Researcher: The target is an acyl carrier protein from Actinomycetes: MATENTEPDKADTGPGTDPPPRPPQSHEEKVIAGIWAELLGVPDPPADVSFFQLGGYSLSLMRVGARLQEHFGLVVPIPDLFENVTVEAQAALVEKLFDQQLTELGE

The starting nanobody, numbered sequentially, is: QVQLQESGGGLEQPGGSLRLSCATSGVGIRVIIQGWYRQAPGKQRELVATFPRLGPPEYADFVEGRFTISRDNAKNTVYLQMNGLRPEDTAVYYCHAKVVRKEDYGQYDYWGQGTQVTVSS

Predicted starting complex, target first:
Amino acid sequence: MATENTEPDKADTGPGTDPPPRPPQSHEEKVIAGIWAELLGVPDPPADVSFFQLGGYSLSLMRVGARLQEHFGLVVPIPDLFENVTVEAQAALVEKLFDQQLTELGE
Amino acid sequence: QVQLQESGGGLEQPGGSLRLSCATSGVGIRVIIQGWYRQAPGKQRELVATFPRLGPPEYADFVEGRFTISRDNAKNTVYLQMNGLRPEDTAVYYCHAKVVRKEDYGQYDYWGQGTQVTVSS
């Protein structure tokens, strides 16, 4: 080929063939993934796949929110819940809320 | 270390009142449930009242409206107002806290050392 563009043709096919979904790694991710597995009936949910892609819907996401509040003792605002729809995003949300609400209670 | 310290027990007459308190202290914890249990000599520890951080209190049936659990979340302190005391309420009362620890986000149960409540006949 006369054009020596180093762009890969097939070996680096786009996101549709990219690596398998990431498993949960942090403690908070593992707790959250356990909650998702129970509510969705999906074992070992990946940390980077949308709740809705795994068969969730709005009511089941609100049930996840209730379980997050019960487990962590946190108030989880509904807009934040709907803006953070992967295990990894919810873990980051929980960590942030835990730190904010820990400080507010003098802990 | 997480520590629970009960106070407010003592000797009372039937029909009298006592108020128990329990402060939970510790670094990097969030208290998610607080409660009171009791244990009379020769008996198993039994639930008296529990108060989840996000939810209403619940009471054992034997309380029959005589006791009220309340809390001050800013101080991680739970209270038990005990009215209409009866001799069968005589027991050691233990504070319980379920907490989430920041280091692993796991749930852990902690217990106080207990405070004696004695209701004489």

Modeller: Every structure and outcome here is a computed prediction, not a measurement.

Researcher: How does the nanobody with I29Y and R30Y compare with the starting design?

Modeller: It probably underperforms. Binder R30 hydrogen-bonds to target G73 and Q101 and rests against L74 and F98. Y30 keeps F98 but otherwise engages D99 and L102 through E104, while binder Y29 makes a backbone bond to target L105. The pose shifts, and binder K102 loses target F98 and its salt bridge to D99. The new contacts apparently don't repay those losses, so the start remains our template, the best design so far.

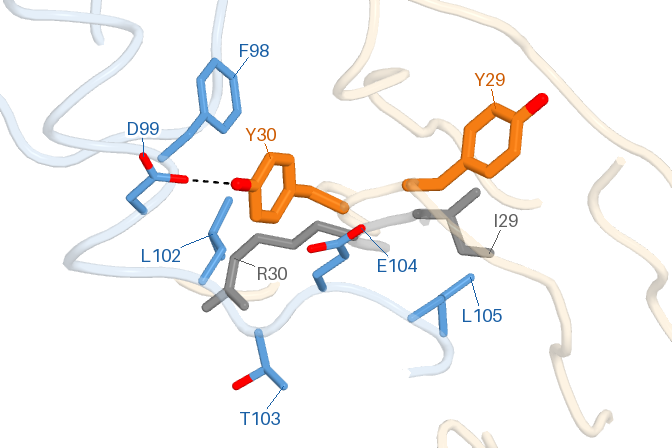
R30Y and I29Y near target F98, D99 and L102 through L105, with the old binder laid onto the new pose, old side chains gray, new ones orange and target residues blue. The close-ups each come from a single predicted structure, whose polar contacts are dashed; only those that persist from model to model count as bonds in the text.

Researcher: Does I29P with Y105H reduce affinity?

Modeller: Yes, predicted affinity falls sharply, and no reliable pose emerges. Binder Y105 lies against target E28, F72 and F98, which a smaller, more polar histidine may cover poorly. Proline could also distort the binder's CDR1 loop, so either swap may be responsible.

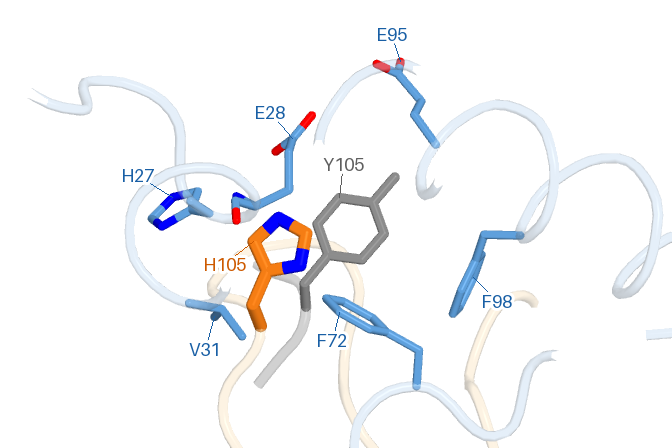
Y105H laid onto the earlier pose, near target E28, F72 and F98.

Researcher: Is L54T an upgrade or a downgrade?

Modeller: A large predicted downgrade, with no dependable placement. Binder L54, in CDR2, touches target Q69, G73 and L74. Threonine is shorter and polar, so it probably offers this patch too little hydrophobic surface.

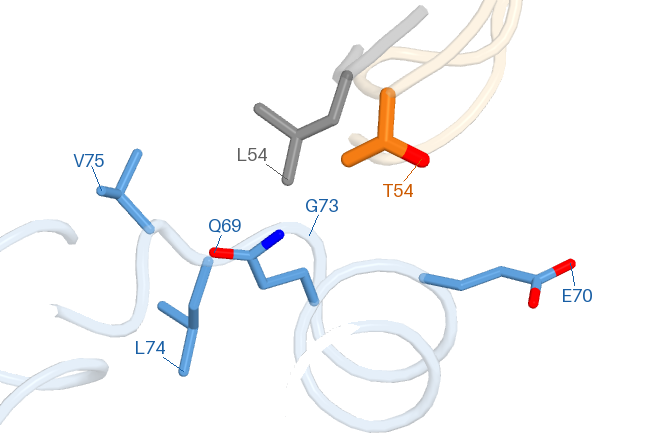
L54T beside target Q69, G73 and L74.

Researcher: How does L54I with K102N fare?

Modeller: It probably falls far short of the template, and its pose is uncertain. Isoleucine keeps position 54 hydrophobic, but neutral asparagine cannot reproduce the salt bridge from binder K102, in CDR3, to target D99. That makes K102N a suspect, though this pair doesn't isolate it.

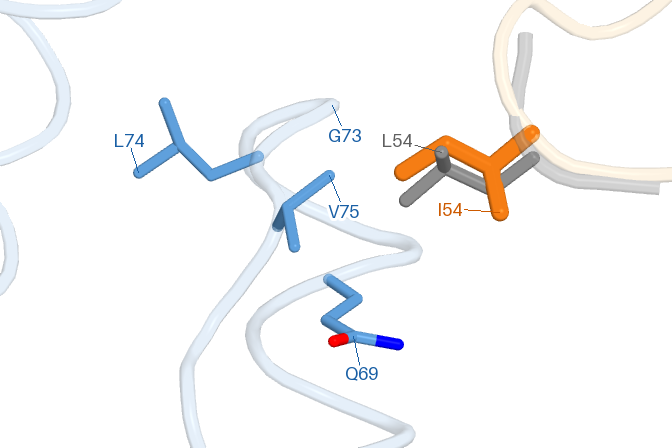
L54I beside target Q69, G73, L74 and V75.

Researcher: Does R53N weaken binding?

Modeller: No, predicted binding stays about level. This CDR2 residue trades a salt bridge with target E107 for a hydrogen bond to the backbone of G73. Either the bridge is worth little or the new bond compensates. The template keeps R53.

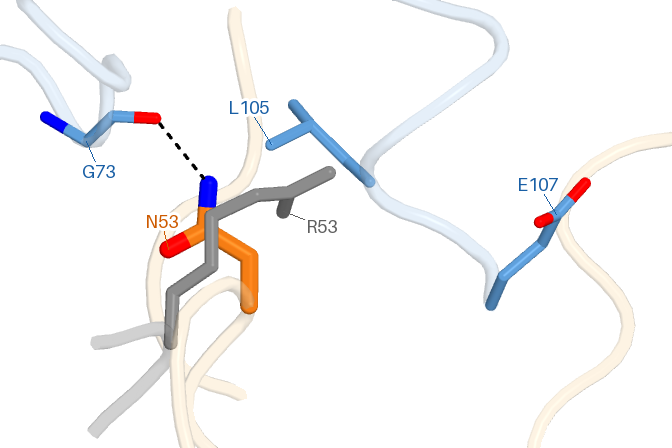
R53N with target G73, L105 and E107.

Researcher: Is R30S with I32Y a step up or down?

Modeller: A long step down in the predictions, leaving no trustworthy pose. Serine probably cannot span binder R30's contacts with target G73, L74, F98 and Q101. Tyrosine may also crowd the spot where binder I32 meets target G73. The two effects can't be separated.

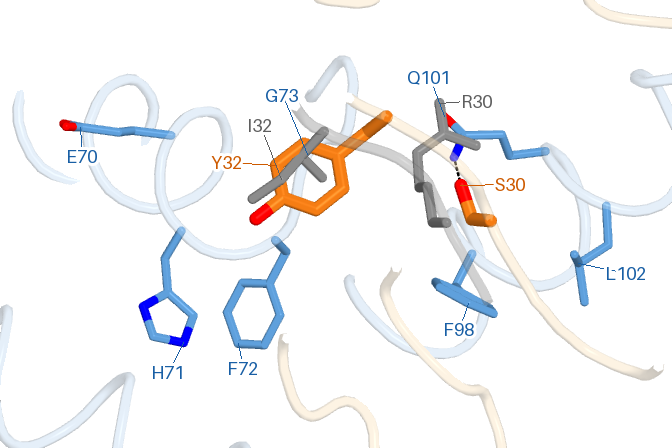
R30S and I32Y near target G73, F98 and Q101.

Researcher: How do I29V and K102Y affect the binder?

Modeller: The variant probably underperforms badly, and can't be placed with confidence. Binder I29 only grazes the target, whereas K102 lies against target F98 and pairs with D99. Losing that positive charge is the likelier cause, though both swaps could contribute.

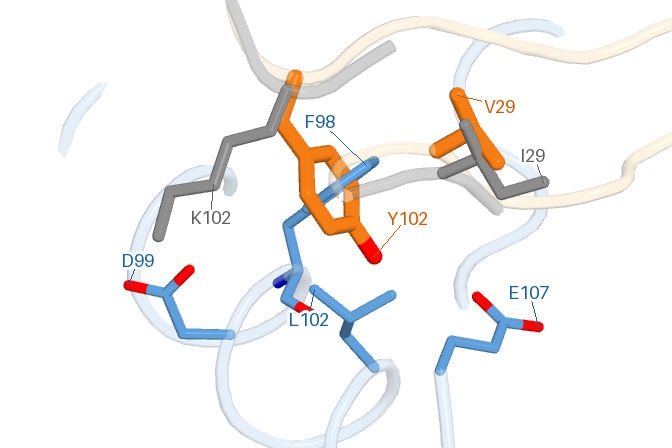
K102Y and I29V laid onto the earlier pose, near target F98, D99, L102 and E107.

Researcher: Does Y105F with G106R lower affinity?

Modeller: No, it raises predicted affinity, and this becomes the template. Binder F105 keeps target E28, F72 and F98 and adds E95, though the backbone bond to H71 goes. Binder G106 has no steady contact, but R106 rests against target H27 and hydrogen-bonds to it, while binder D104 loses its hold on H27. The gain could come from the more hydrophobic ring, the arginine's reach, or both.

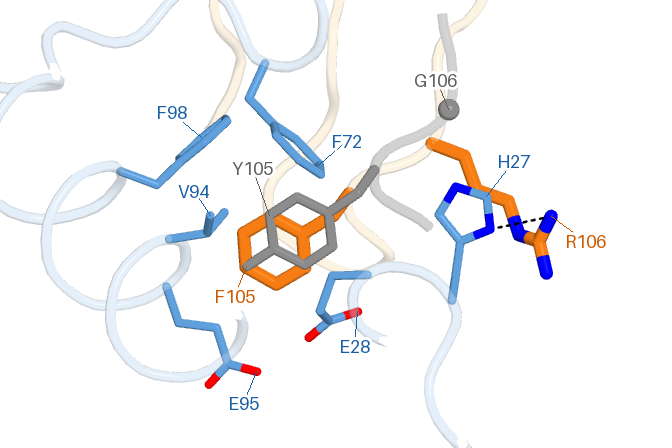
Y105F and G106R with target H27, E28, F72, E95 and F98.

Researcher: Is K102I an upgrade or a downgrade on that template?

Modeller: A severe predicted downgrade, without a settled pose. Lysine does two jobs here: its hydrocarbon stem covers target F98, and its charged tip pairs with D99. Isoleucine is shorter, branched and uncharged, so this single swap suggests hydrophobicity alone is insufficient.

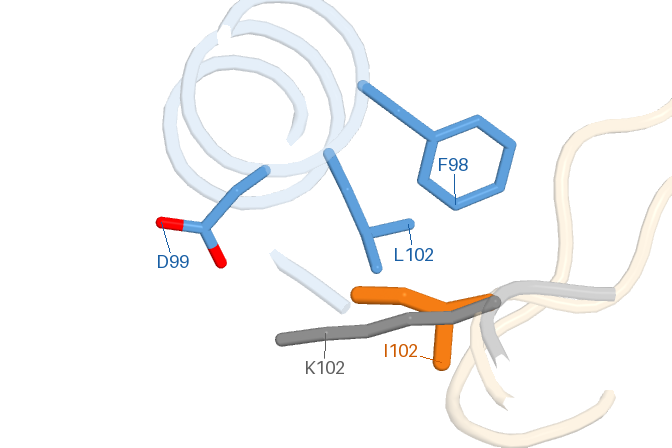
K102I beside target F98, D99 and L102.

Researcher: How does K102I do when combined with V100I?

Modeller: It probably trails the template by a wide margin, again with no clear pose. Binder V100 sits against target F72 and F98. An extra carbon there doesn't rescue the loss of lysine, and the effect of V100I alone remains unknown.

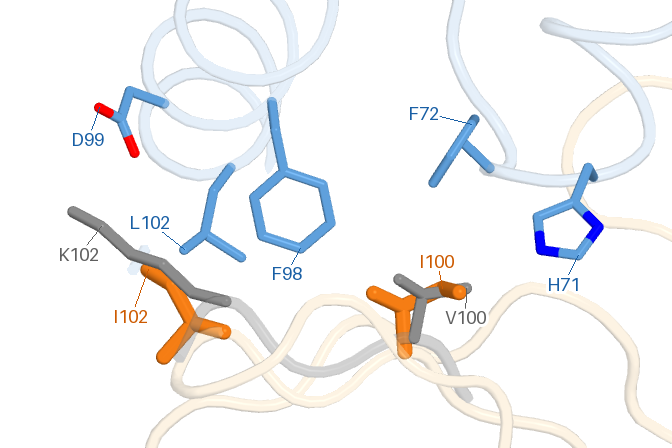
V100I and K102I near target F72, F98 and D99.

Researcher: Does G28I cost affinity?

Modeller: Yes, a great deal in the prediction, and the pose becomes unreliable. Binder G28, in CDR1, only brushes target F98 and L102, so its contacts don't explain the drop. The loop may accommodate a side chain that branches next to the backbone poorly, but that is conjecture.

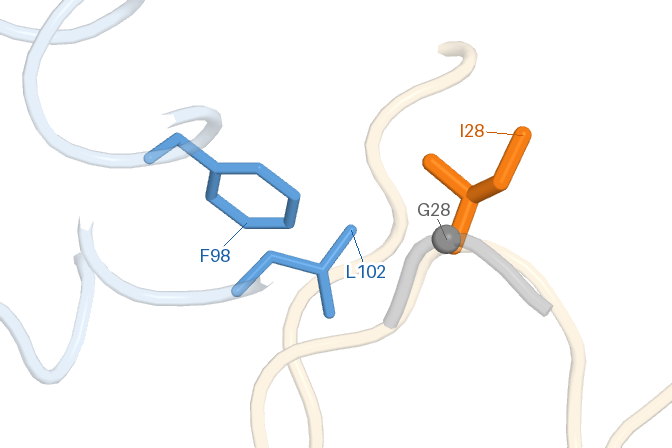
G28I near target F98 and L102.

Researcher: Is V100Q with K102R a gain or a loss?

Modeller: A heavy predicted loss, with no convincing placement. Glutamine brings a polar amide to where binder V100 meets the rings of target F72 and F98. Arginine keeps the charge that pairs with target D99 but changes its shape and reach. Retaining that charge is not enough in this pair.

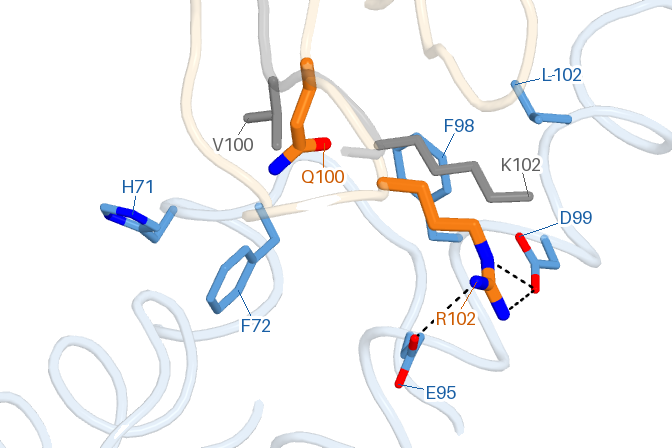
K102R and V100Q near target F72, E95, F98 and D99.

Researcher: How does F105V measure up?

Modeller: It probably does far worse than the template. Binder V105 still touches target E28 and F72, and gains H27 and a backbone bond to H71, but loses E95 and F98. The phenyl ring seems valuable because it spans both target phenylalanines, which valine does not.

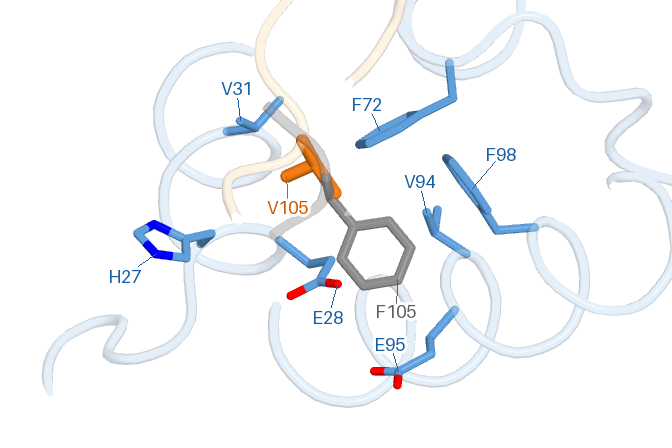
F105V with target H27, E28, F72, E95 and F98.

Researcher: Does F105E reduce affinity?

Modeller: Yes, computed affinity drops steeply, and the binder finds no reliable position. The swap removes the ring and would put a negative charge near target E28 and E95. Repulsion and lost hydrophobic contact are both plausible causes.

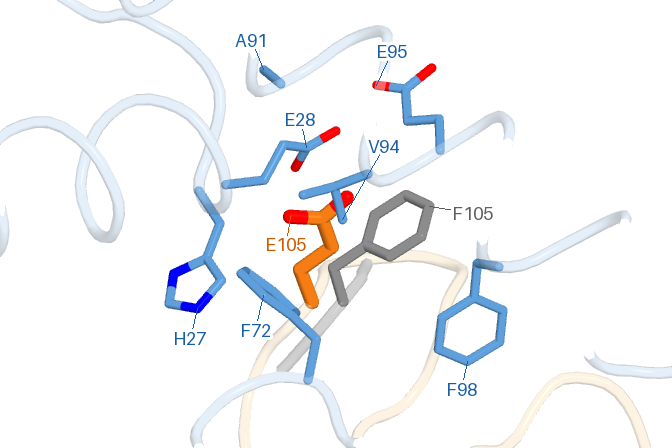
F105E laid onto the earlier pose, near target E28, F72, E95 and F98.

Researcher: Is V100F an upgrade or a downgrade?

Modeller: A major predicted downgrade, with the pose unresolved. Binder V100 already reaches target F72 and F98, and a phenyl ring probably needs more room than exists there. A hydrophobic side chain must also fit.

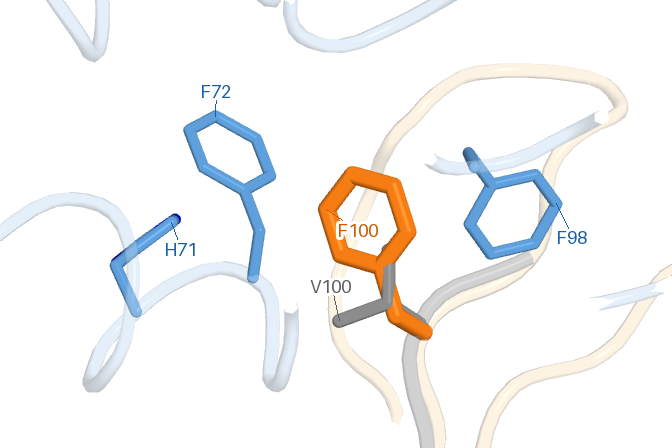
V100F beside target H71, F72 and F98.

Researcher: How does I29L with L54I compare?

Modeller: It probably matches the template, so neither swap is kept. Binder I54 touches target Q69, as L54 does in this template, and binder L29 and N76 pick up target L105 without evident benefit. Isoleucine seems tolerable at 54, which points further toward K102N as the problem in the earlier pair.

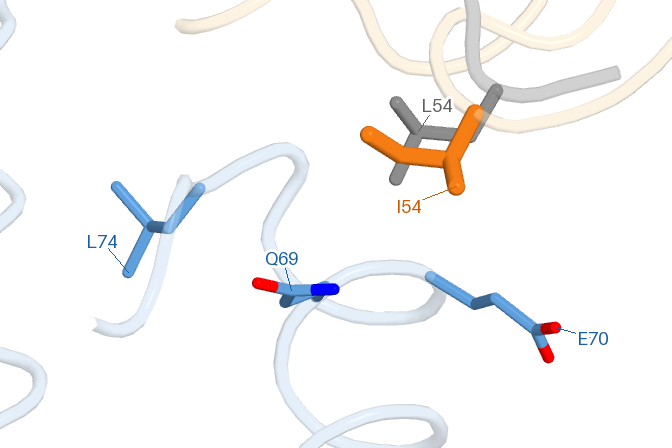
L54I near target Q69, E70 and L74.

Researcher: Does G28R with L54Y weaken binding?

Modeller: No, it strengthens predicted binding, and both swaps join the template. Binder Y54 extends from target Q69 across G73, L74 and V75, while R28, like glycine, only skims target F98 and L102. New hydrogen bonds also link the binder's F105 backbone to target H27, and binder Q107 to target H71. Tyrosine's broad ring is the more visible explanation, but neither swap is isolated.

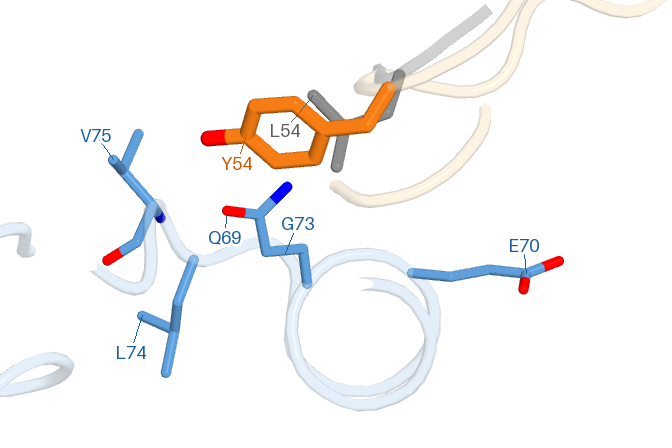
L54Y with target Q69, G73, L74 and V75.

Researcher: Is Y54L with V100R a step up or down?

Modeller: It is predicted to be far down, with no credible pose. Returning to leucine gives up the ring that covers target G73 through V75, and arginine brings a long, charged side chain to the snug site by target F72 and F98. Since earlier templates dock with L54, V100R is the stronger suspect.

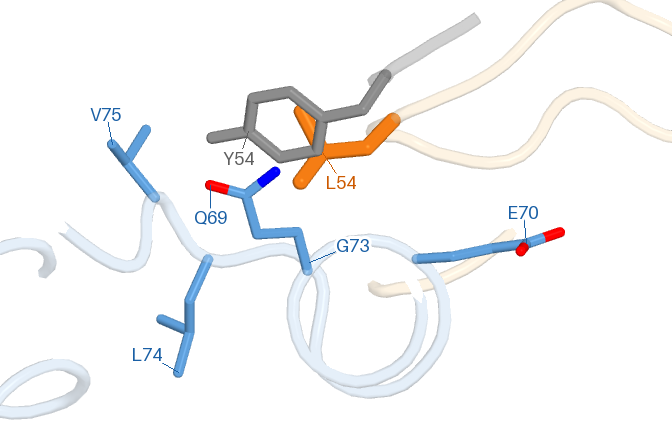
Y54L with target Q69, G73, L74 and V75.

Researcher: How does R30I affect the binder?

Modeller: It probably outperforms the template, and it is kept. Binder R30 hydrogen-bonds to the backbones of target G73 and Q101 and touches L74 and F98. I30 instead nestles against G73, F98 and Q101, and binder F105 loses its backbone bond to target H27. A compact hydrophobic group may suit this spot because it avoids the cost of stripping water from a charge, even though hydrogen bonds are sacrificed.

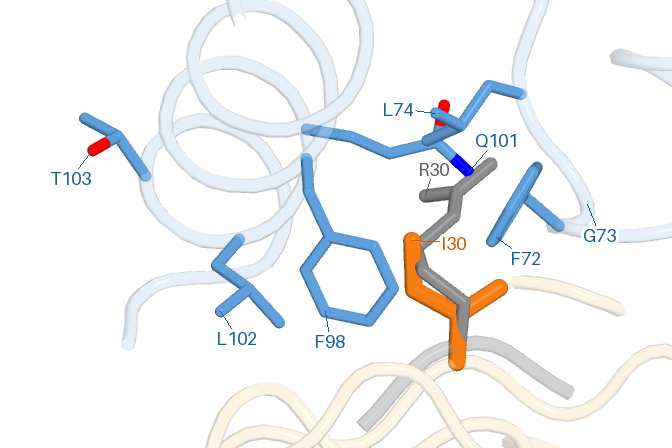
R30I among target G73, L74, F98 and Q101.

Researcher: Which design is best overall?

Modeller: That last variant, carrying G28R, R30I, L54Y, Y105F and G106R: QVQLQESGGGLEQPGGSLRLSCATSGVRIIVIIQGWYRQAPGKQRELVATFPRYGPPEYADFVEGRFTISRDNAKNTVYLQMNGLRPEDTAVYYCHAKVVRKEDFRQYDYWGQGTQVTVSS

It is predicted to bind far better than the start, and its interface is modelled with confidence.

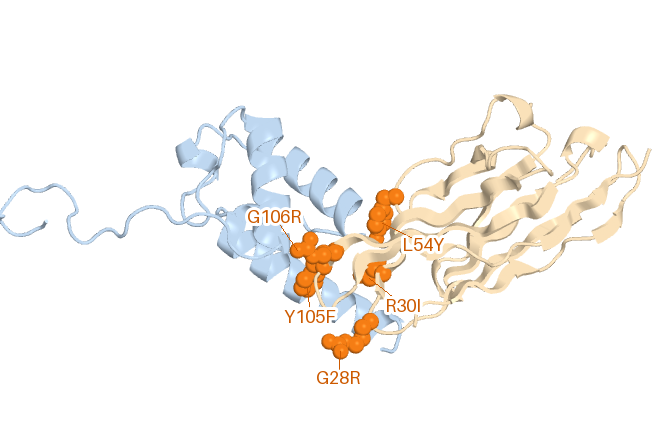
The final complex, with the target pale blue, the binder pale orange and side chains that differ from the start as orange spheres.

Researcher: What does this target want from a binder?

Modeller: The predictions favor well-fitted hydrophobic cover over target F72, F98 and the G73 to V75 loop. On the binder, that means a small valine at 100, a phenyl ring at 105, isoleucine at 30 and probably tyrosine at 54. Around that core, they favor binder K102 pairing with target D99, and binder R106 and Q107 hydrogen-bonding to target H27 and H71 respectively. R28, Y54 and R106 each arrive in a pair of swaps, so their individual worth is uncertain, while binder positions 29 and 53 appear to allow some variation.

The predictions disfavor removing the lysine at binder position 102, putting a small or acidic residue at 105, threonine at 54 or isoleucine at 28. They also disfavor bulk at 100, and probably polarity there too.